# Changing a nanobody against an FCB group transcriptional repressor

The target is a transcriptional repressor from the FCB group of bacteria, possibly just one domain of it.

Target sequence: MNKEVVRKVLVEKGLKVTPQRLVVINTLNEIQNHPTAEKIIEYIKKNHPNIAVGTIYRTLETFVENGIIKKVKTEKDVMRYDVVTDHHHHLYCNECDYIENYFDDELDQLLMDYFKSKKLPEFNIREINLQIVGSYNPHKQKQG

Starting nanobody: EVQLVESGGGLVQAGGSLRLSCVASGINIGYSSMAWYRQPPGNERDWVATILRGLNLYADSVKGRFTVSRDNAKNTLYLQMNSLEPEDTATYYCWDMRRKIWGQGTLVTVSS

Computed backbone of the complex, before any changes:
């Protein structure tokens, strides 16, 4: 997402464009692994040590309140953040609580074709989001 | 294979309207973040509009005159262009943001 588009997202949501907000949203666009707030803070502090931790938390809450990002709660009650705007599925490890974005155009087409033939009565499908539950062997470290 | 094909360009007088189409294959356009860009003669490609899932964004130069939309049943992205000005003359491209795929473009010429 380029800088002009990112700025326009903030403006369209009625948010003042600040350096801190730009850092947070750009970090979220770089980390597409459903990071926790702690992972986001760690990433930001590497290059922006002057941004207070409290500012990062408040910015995340502001972005959630304005629908810029989504909170995702896992089965283990861990809050994670999802900034990806394209439709996707999730691989979820219920042993290590890891979420991975899964993009599969062939799968999406298969699902769409299936439901064209099913003709769900009085229901318009907006999207189909799969959570594919399993475990890694070996378990993965969280990735940025 | 993902392909994007633009159409609907042509010659139009200033003040007129055109609707551009971008037909997608190999993806579900309703699931994708898509954009329109334009390349004026002898210049770089400029951002025009973006359609995210839940949000439409416009460059300042086109806001209020252009509308981006999509028709999921036809797997087609649209750009409705109203109140066209000679400065809108360009080759218009659709773009898939995640896959970084361009269409071949469609030429719009706005005469004074």
């Amino acid at each position: 997402m380029n800088k002009e588009v990112v700025r326009k997202v903030l403006v369209e949501k009625g948010l003042k464009v600040t350096p801190q907000r730009l850092v947070v949203i750009n970090t979220l666009n770089e980390i597409q692994n459903h990071p926790t707030a702690e992972k986001i803070i760690e990433y930001i502090k590497k290059n922006h040590p002057n941004i207070a931790v409290g500012t990062i938390y408040r910015t995340l809450e502001t972005f959630v309140e304005n629908g810029i990002i989504k909170k995702v709660k896992t089965e283990k009650d861990v809050m994670r953040y999802d900034v990806v705007t394209d439709h996707h599925h999730h691989l979820y490890c219920n042993e290590c609580d890891y979420i991975e974005n899964y993009f599969d155009d062939e799968l999406d087409q298969l699902l769409m074709d299936y439901f064209k033939s099913k003709k769900l009565p009085e229901f318009n499908i907006r999207e189909i989001n799969l959570q594919i539950v399993g475990s890694y062997n070996p378990h993965k470290q969280k990735q940025g | 294979e993902v392909q994007l094909v633009e159409s609907g360009g042509g010659l139009v007088q200033a003040g007129g309207s055109l609707r551009l189409s971008c037909v997608a294959s190999g993806i579900n356009i309703g699931y994708s973040s898509m954009a329109w860009y334009r390349q004026p003669p002898g210049n770089e490609r400029d951002w025009v509009a973006t359609i995210l899932r839940g949000l439409n964004l416009y460059a300042d130069s086109v806001k209020g005159r252009f509308t981006v939309s999509r028709d999921n049943a036809k797997n087609t992205l649209y750009l409705q262009m109203n109140s066209l000005e000679p400065e809108d003359t360009a080759t218009y491209y659709c773009w898939d943001m995640r896959r970084k795929i361009w269409g071949q473009g469609t030429l719009v010429t706005v005469s004074s």

The site includes the target's Met1, a helical stretch from Glu4 to Lys13, loop residues Val83 to His87, and Phe103, Asp105 and Met112. Both chains are numbered sequentially, without an antibody scheme.

All structures and binding effects here are computed, not measured. Each step changes two binder residues in the parent, the best design so far, so neither change is tested alone.

## Step 1: Leu55Glu, Tyr58Asn

What do these polar replacements in CDR2 do?

Result: Predicted binding is reduced. Leu55 lies against target Val9 and Glu12. Glu55 forms a salt bridge with target Lys13 but leaves Val9, while Asn58 adds a backbone hydrogen bond with target Lys8. The lost nonpolar contact may outweigh both gains.

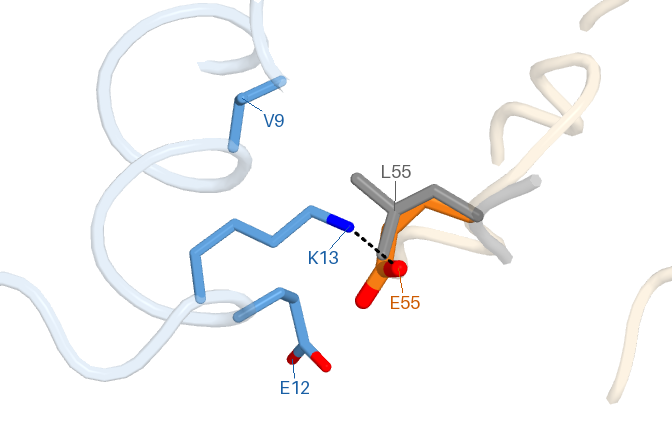
Leu55Glu near target Val9, Glu12 and Lys13, with the old side chain gray, the new orange and target residues blue. Dashes in these pictures mark polar contacts in a single prediction; the text follows the consensus of the predictions, so the two can differ.

## Step 2: Leu55Lys, Arg98Phe

How does a lysine in CDR2 fare with an aromatic ring in CDR3?

Result: The predicted effect is strongly negative. No reliable pose emerges, so the new contacts are unknown. Phenylalanine cannot reproduce Arg98's salt bridge with target Asp86, a possible cause.

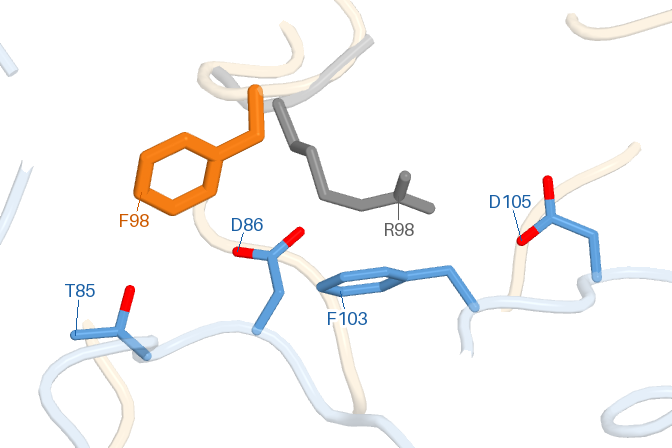
Arg98Phe, overlaid on the earlier design's pose, near target Asp86 and Phe103.

## Step 3: Arg53Leu, Leu57Trp

What follows from these hydrophobic replacements in CDR2?

Result: The variant ranks far worse, and its placement is uncertain. Leucine lacks the charge that pairs Arg53 with target Glu127, and tryptophan may crowd Leu57's place beside target Lys8, Val9 and Glu12.

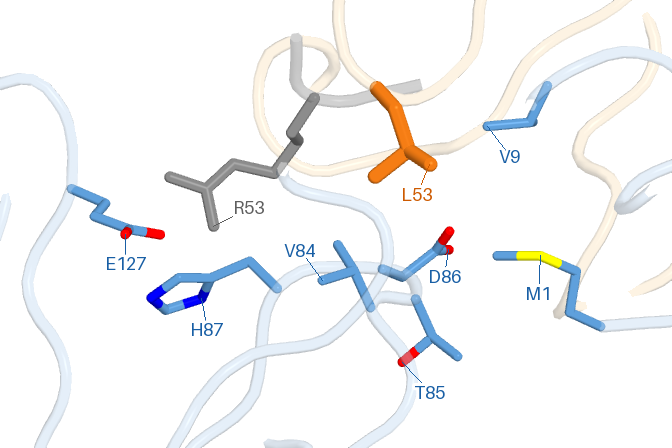
Arg53Leu near target Asp86, His87 and Glu127.

## Step 4: Gly26Leu, Ser33Thr

Does extra bulk in CDR1 matter?

Result: Predicted binding is improved, and both changes carry forward. Thr33 keeps serine's hydrogen bonds with target Thr85 and Asp86, and Leu26, like glycine, only grazes target Asp105. These contacts do not explain the gain.

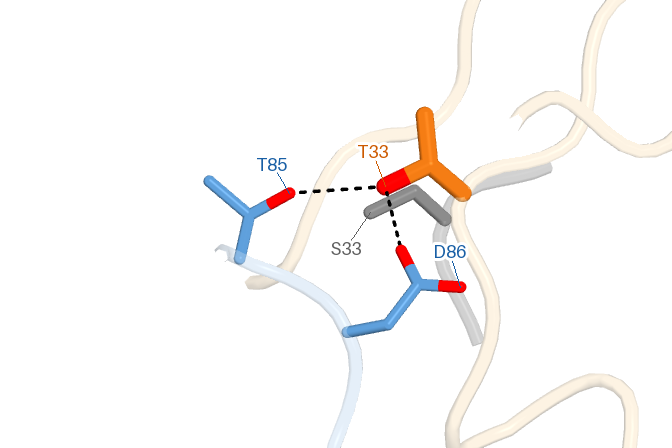
Ser33Thr beside target Thr85 and Asp86.

## Step 5: Ala59Val, Arg98His

How do valine in CDR2 and histidine in CDR3 compare with the parent?

Result: The pair is predicted to impair binding greatly. His98 still touches target Phe103, but a hydrogen bond replaces the salt bridge to target Asp86, probably a poorer match for that acid. Position 59 stays marginal, near target Glu4.

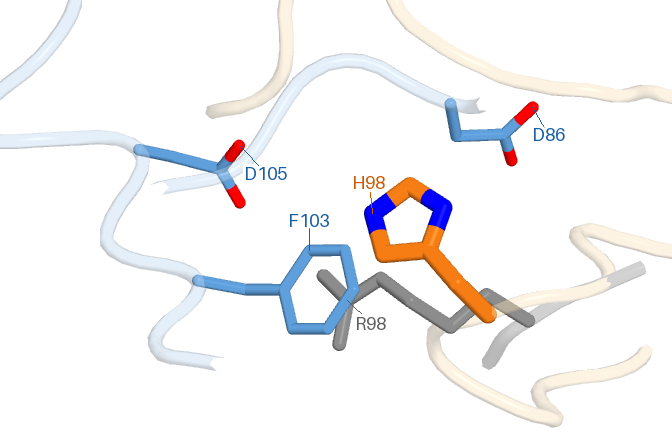
Arg98His near target Asp86 and Phe103.

## Step 6: Ser32Ile, Arg53His

What happens with isoleucine in CDR1 and histidine in CDR2?

Result: The design ranks worse. Arg53 reaches target Glu127 and the backbone of target Thr85, whereas His53, perhaps too short, makes no lasting contact. Ile32, like serine, hardly meets target Asp86.

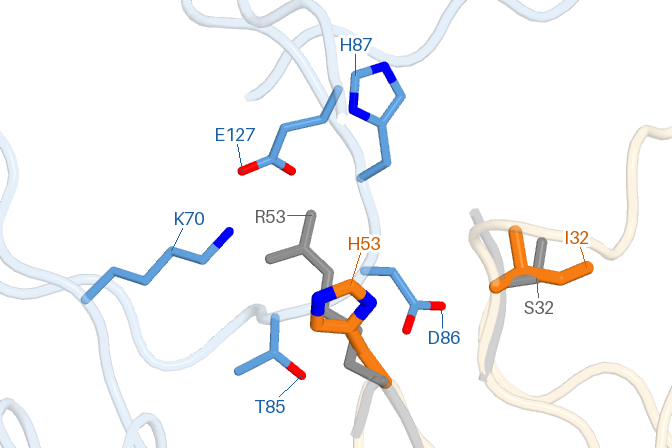
Arg53His and Ser32Ile near target Thr85, Asp86 and Glu127.

## Step 7: Leu26Ile, Leu55Ile

Are leucine and isoleucine interchangeable here?

Result: The predicted effect is negative. Ile55 retains the parent's contacts with target Val9, Glu12 and Lys13, and Ile26 loses just a faint touch on target Asp105. The contacts offer little explanation.

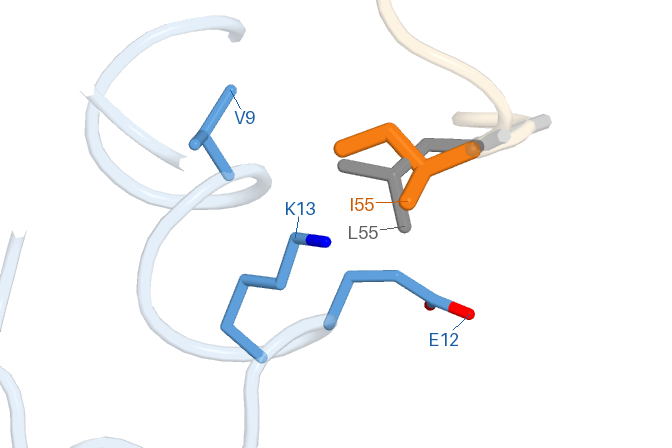
Leu55Ile beside target Val9, Glu12 and Lys13.

## Step 8: Ser32Leu, Thr33Ser

What if CDR1 takes a leucine and regains its original Ser33?

Result: Predicted binding is reduced. The hydrogen bonds from position 33 to target Thr85 and Asp86 persist, and position 32 still only brushes Asp86. Together with step 4, this hints at a preference for threonine, though the contacts show no reason.

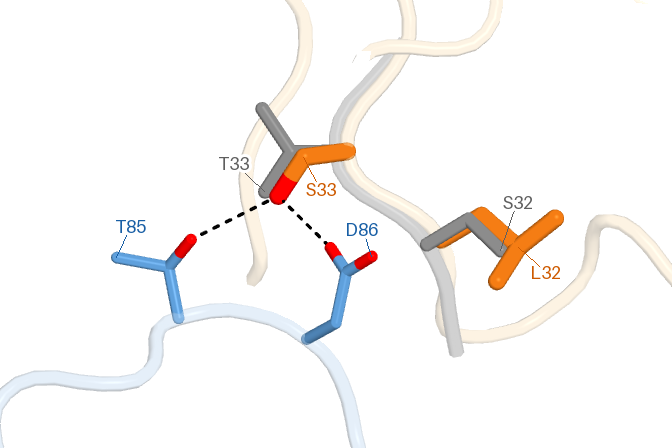
Thr33Ser and Ser32Leu near target Thr85 and Asp86.

## Step 9: Gly30Arg, Met97Glu

What do new charges in CDR1 and CDR3 do?

Result: They are predicted to improve binding, and this design becomes the parent. Arg30 reaches target Met112, where glycine has no stable contact. Glu97 hydrogen-bonds to the backbone of target Met1, a residue Met97 simply rests against. Binder Asn28 also engages target Asp105. These gains apparently outweigh losses elsewhere, including Arg98's salt bridge.

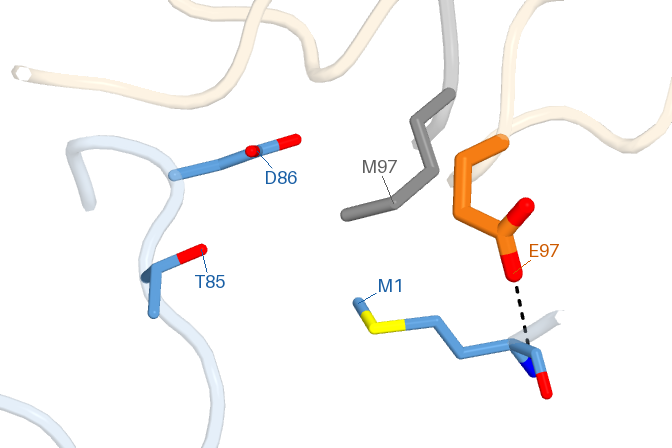
Met97Glu near target Met1, Thr85 and Asp86.

## Step 10: Asn28Arg, Gly54Asp

How does a base in CDR1 combine with an acid in CDR2?

Result: The design ranks better and is kept. Arg28 preserves asparagine's packing and backbone hydrogen bond with target Asp105. Asp54 forms a salt bridge with target Lys13, which glycine cannot, and binder Leu52 settles against target Met1 and Thr85. Either addition could contribute.

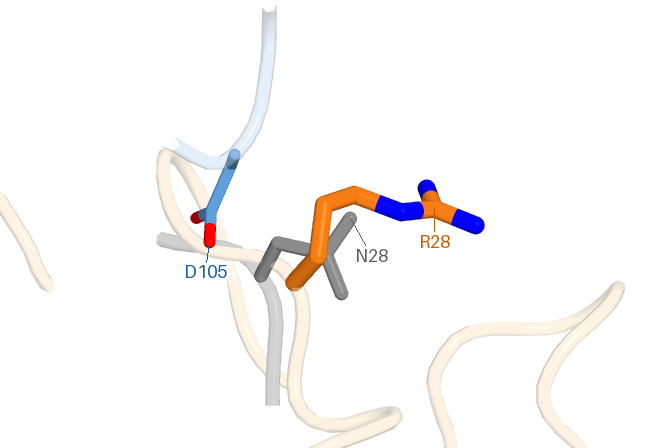
Asn28Arg beside target Asp105.

## Step 11: Ser32Thr, Leu52Asp

What comes of threonine in CDR1 and aspartate in CDR2?

Result: Predicted binding is sharply reduced. Thr32 gains a hydrogen bond to target Asp86, but Asp52 gives up leucine's contact with target Met1 and scarcely reaches Thr85. A short, charged side chain probably suits methionine's greasy surface poorly.

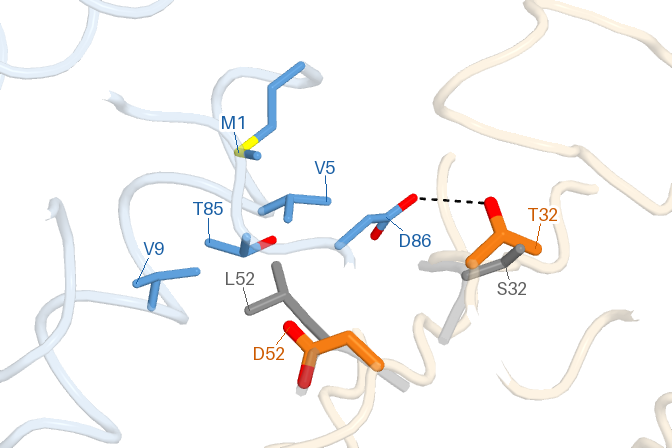
Leu52Asp and Ser32Thr near target Met1, Thr85 and Asp86.

## Step 12: Tyr58Asp, Arg98Val

How do smaller residues fare in CDR2 and CDR3?

Result: The variant ranks far worse. Asp58 adds a backbone hydrogen bond with target Lys8. Val98 nestles against target Val84, Asp86 and Phe103, but lacks the Asp86 salt bridge, which Arg98 makes again in this parent. As in steps 2 and 5, the missing charge is a plausible cause.

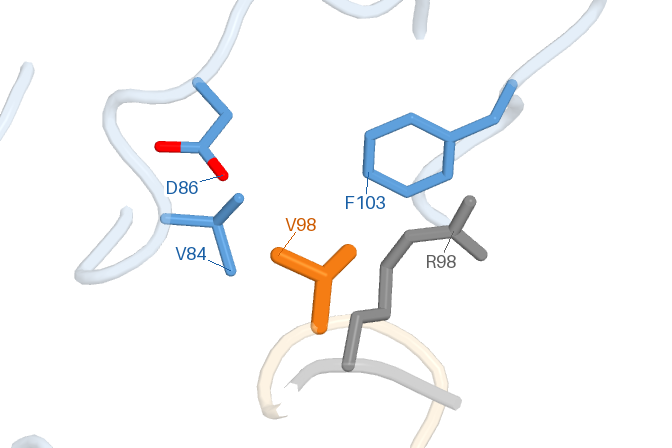
Arg98Val among target Val84, Asp86 and Phe103.

## Step 13: Asp54Gln, Leu55Tyr

What does a neutral amide next to an aromatic ring do in CDR2?

Result: The predicted effect is large and negative. Gln54 loses the salt bridge to target Lys13, and Tyr55 keeps target Glu12 and Lys13 but misses Val9. Binder Leu52 also loses its contacts, suggesting that the loop shifts.

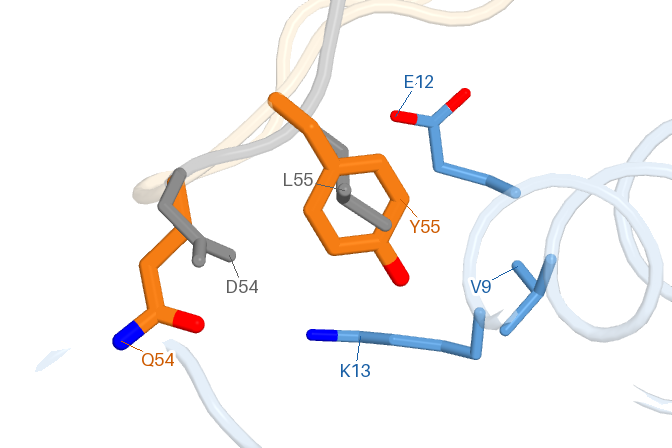
Leu55Tyr and Asp54Gln near target Val9, Glu12 and Lys13.

## Step 14: Leu55Val, Tyr58Trp

What if one CDR2 side chain shrinks while another grows?

Result: The pair is predicted to impair binding severely. Val55 keeps only target Glu12, apparently too short to span Val9 and Lys13. Trp58, like tyrosine, just skims target Lys8.

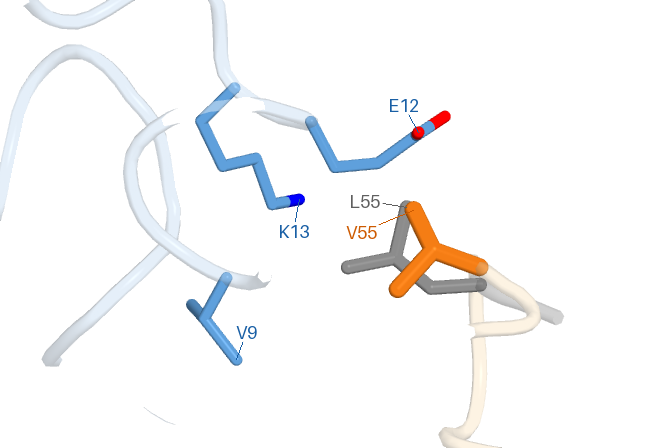
Leu55Val near target Val9, Glu12 and Lys13.

## Step 15: Thr33Arg, Arg53Gln

What happens when an arginine appears in CDR1 and another leaves CDR2?

Result: Predicted binding is greatly reduced. Arg33 reaches target Met1 and the Val83 backbone but drops threonine's side-chain hydrogen bonds to target Thr85 and Asp86. Gln53 touches Asp86 instead of bonding to target Glu127 and the Thr85 backbone. The new contacts seem poor substitutes.

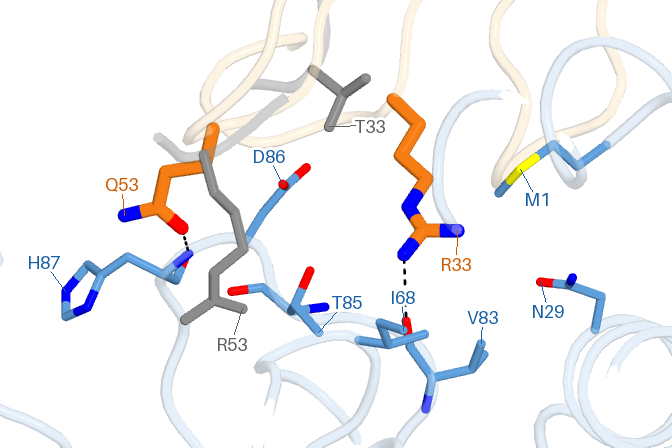
Arg53Gln and Thr33Arg near target Met1, Val83, Thr85 and Asp86.

## Step 16: Tyr31Phe, Ser32Lys

How does CDR1 respond to losing hydroxyls and gaining a positive charge?

Result: The predicted effect is positive, and both changes stay. Phe31 keeps tyrosine's contact with target His87, adds a backbone-to-backbone hydrogen bond there, and trades target Asp108 for nonpolar Met112. Lys32 lies along target Asp86 and forms a salt bridge with Asp105, plausibly suiting this acidic patch better than serine. Binder Arg53 switches to the backbone of target Gly67, Ile68 and Val84.

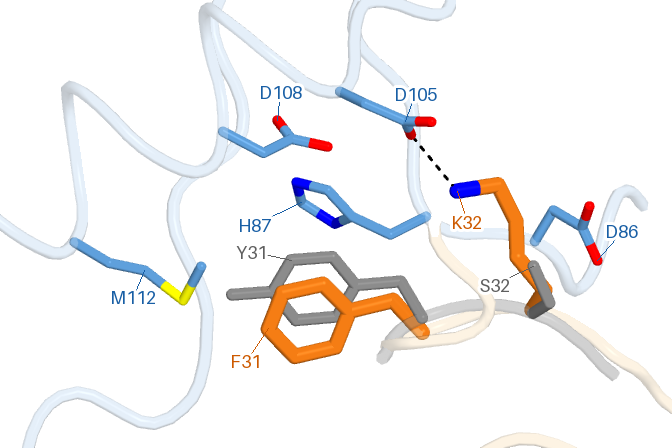
Tyr31Phe and Ser32Lys near target Asp86, His87, Asp105 and Met112.

## Step 17: Phe31Tyr, Leu55Ile

What does restoring tyrosine in CDR1 do alongside isoleucine in CDR2?

Result: The design ranks worse. Tyr31 holds target His87 but loses Met112, Ile55 loses target Val9, and binder Arg53 returns to the backbone of target Thr85. Reduced nonpolar contact may be responsible.

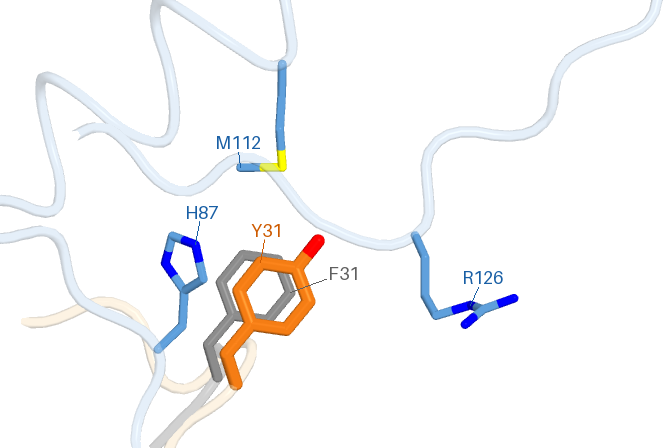
Phe31Tyr near target His87 and Met112.

## The final design

The step 16 design is best overall and ranks far better than the start, with a confidently predicted interface. It carries Gly26Leu, Asn28Arg, Gly30Arg, Tyr31Phe, Ser32Lys, Ser33Thr, Gly54Asp and Met97Glu.

Final sequence: EVQLVESGGGLVQAGGSLRLSCVASLIRIRFKTMAWYRQPPGNERDWVATILRDLNLYADSVKGRFTVSRDNAKNTLYLQMNSLEPEDTATYYCWDERRKIWGQGTLVTVSS

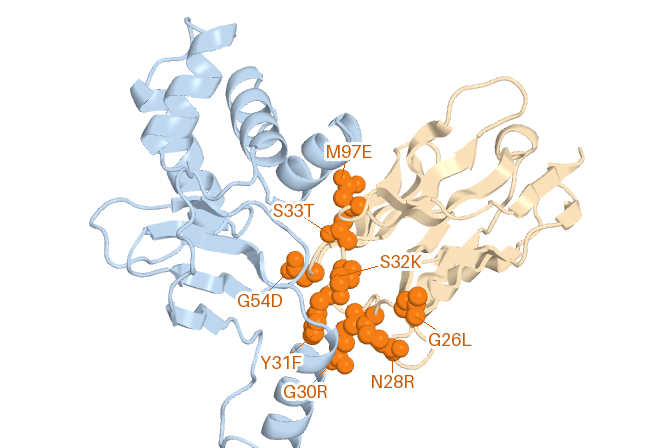
The final complex, with the target pale blue, the binder pale orange and side chains that differ from the start as orange spheres.

## What this target wants

The predictions favor long, basic side chains around target Asp86 and Asp105, supplied by binder Arg28, Lys32 and Arg98. Nearby, they favor a small hydroxyl-bearing residue, Thr33, for target Thr85, and an aromatic ring, Phe31, against target His87 and Met112. Binder Arg30 also covers Met112, while Arg53 offers long-reaching hydrogen bond donors to the target backbone.

Toward the target's N-terminus, the favored residues are largely hydrophobic: binder Leu52 against Met1, and Trp47, Leu55 and Leu57 along the helix. Acidic binder residues complete this side, with Asp60 pairing with target Arg7 and Lys8, and Glu97 bonding to the Met1 backbone.

Although paired changes leave individual credit uncertain, the predictions argue against replacing Arg53, Arg98 or Leu55, even with isoleucine at 55, and against aspartate at 52. A new polar contact does not guarantee better predicted binding when existing packing is lost.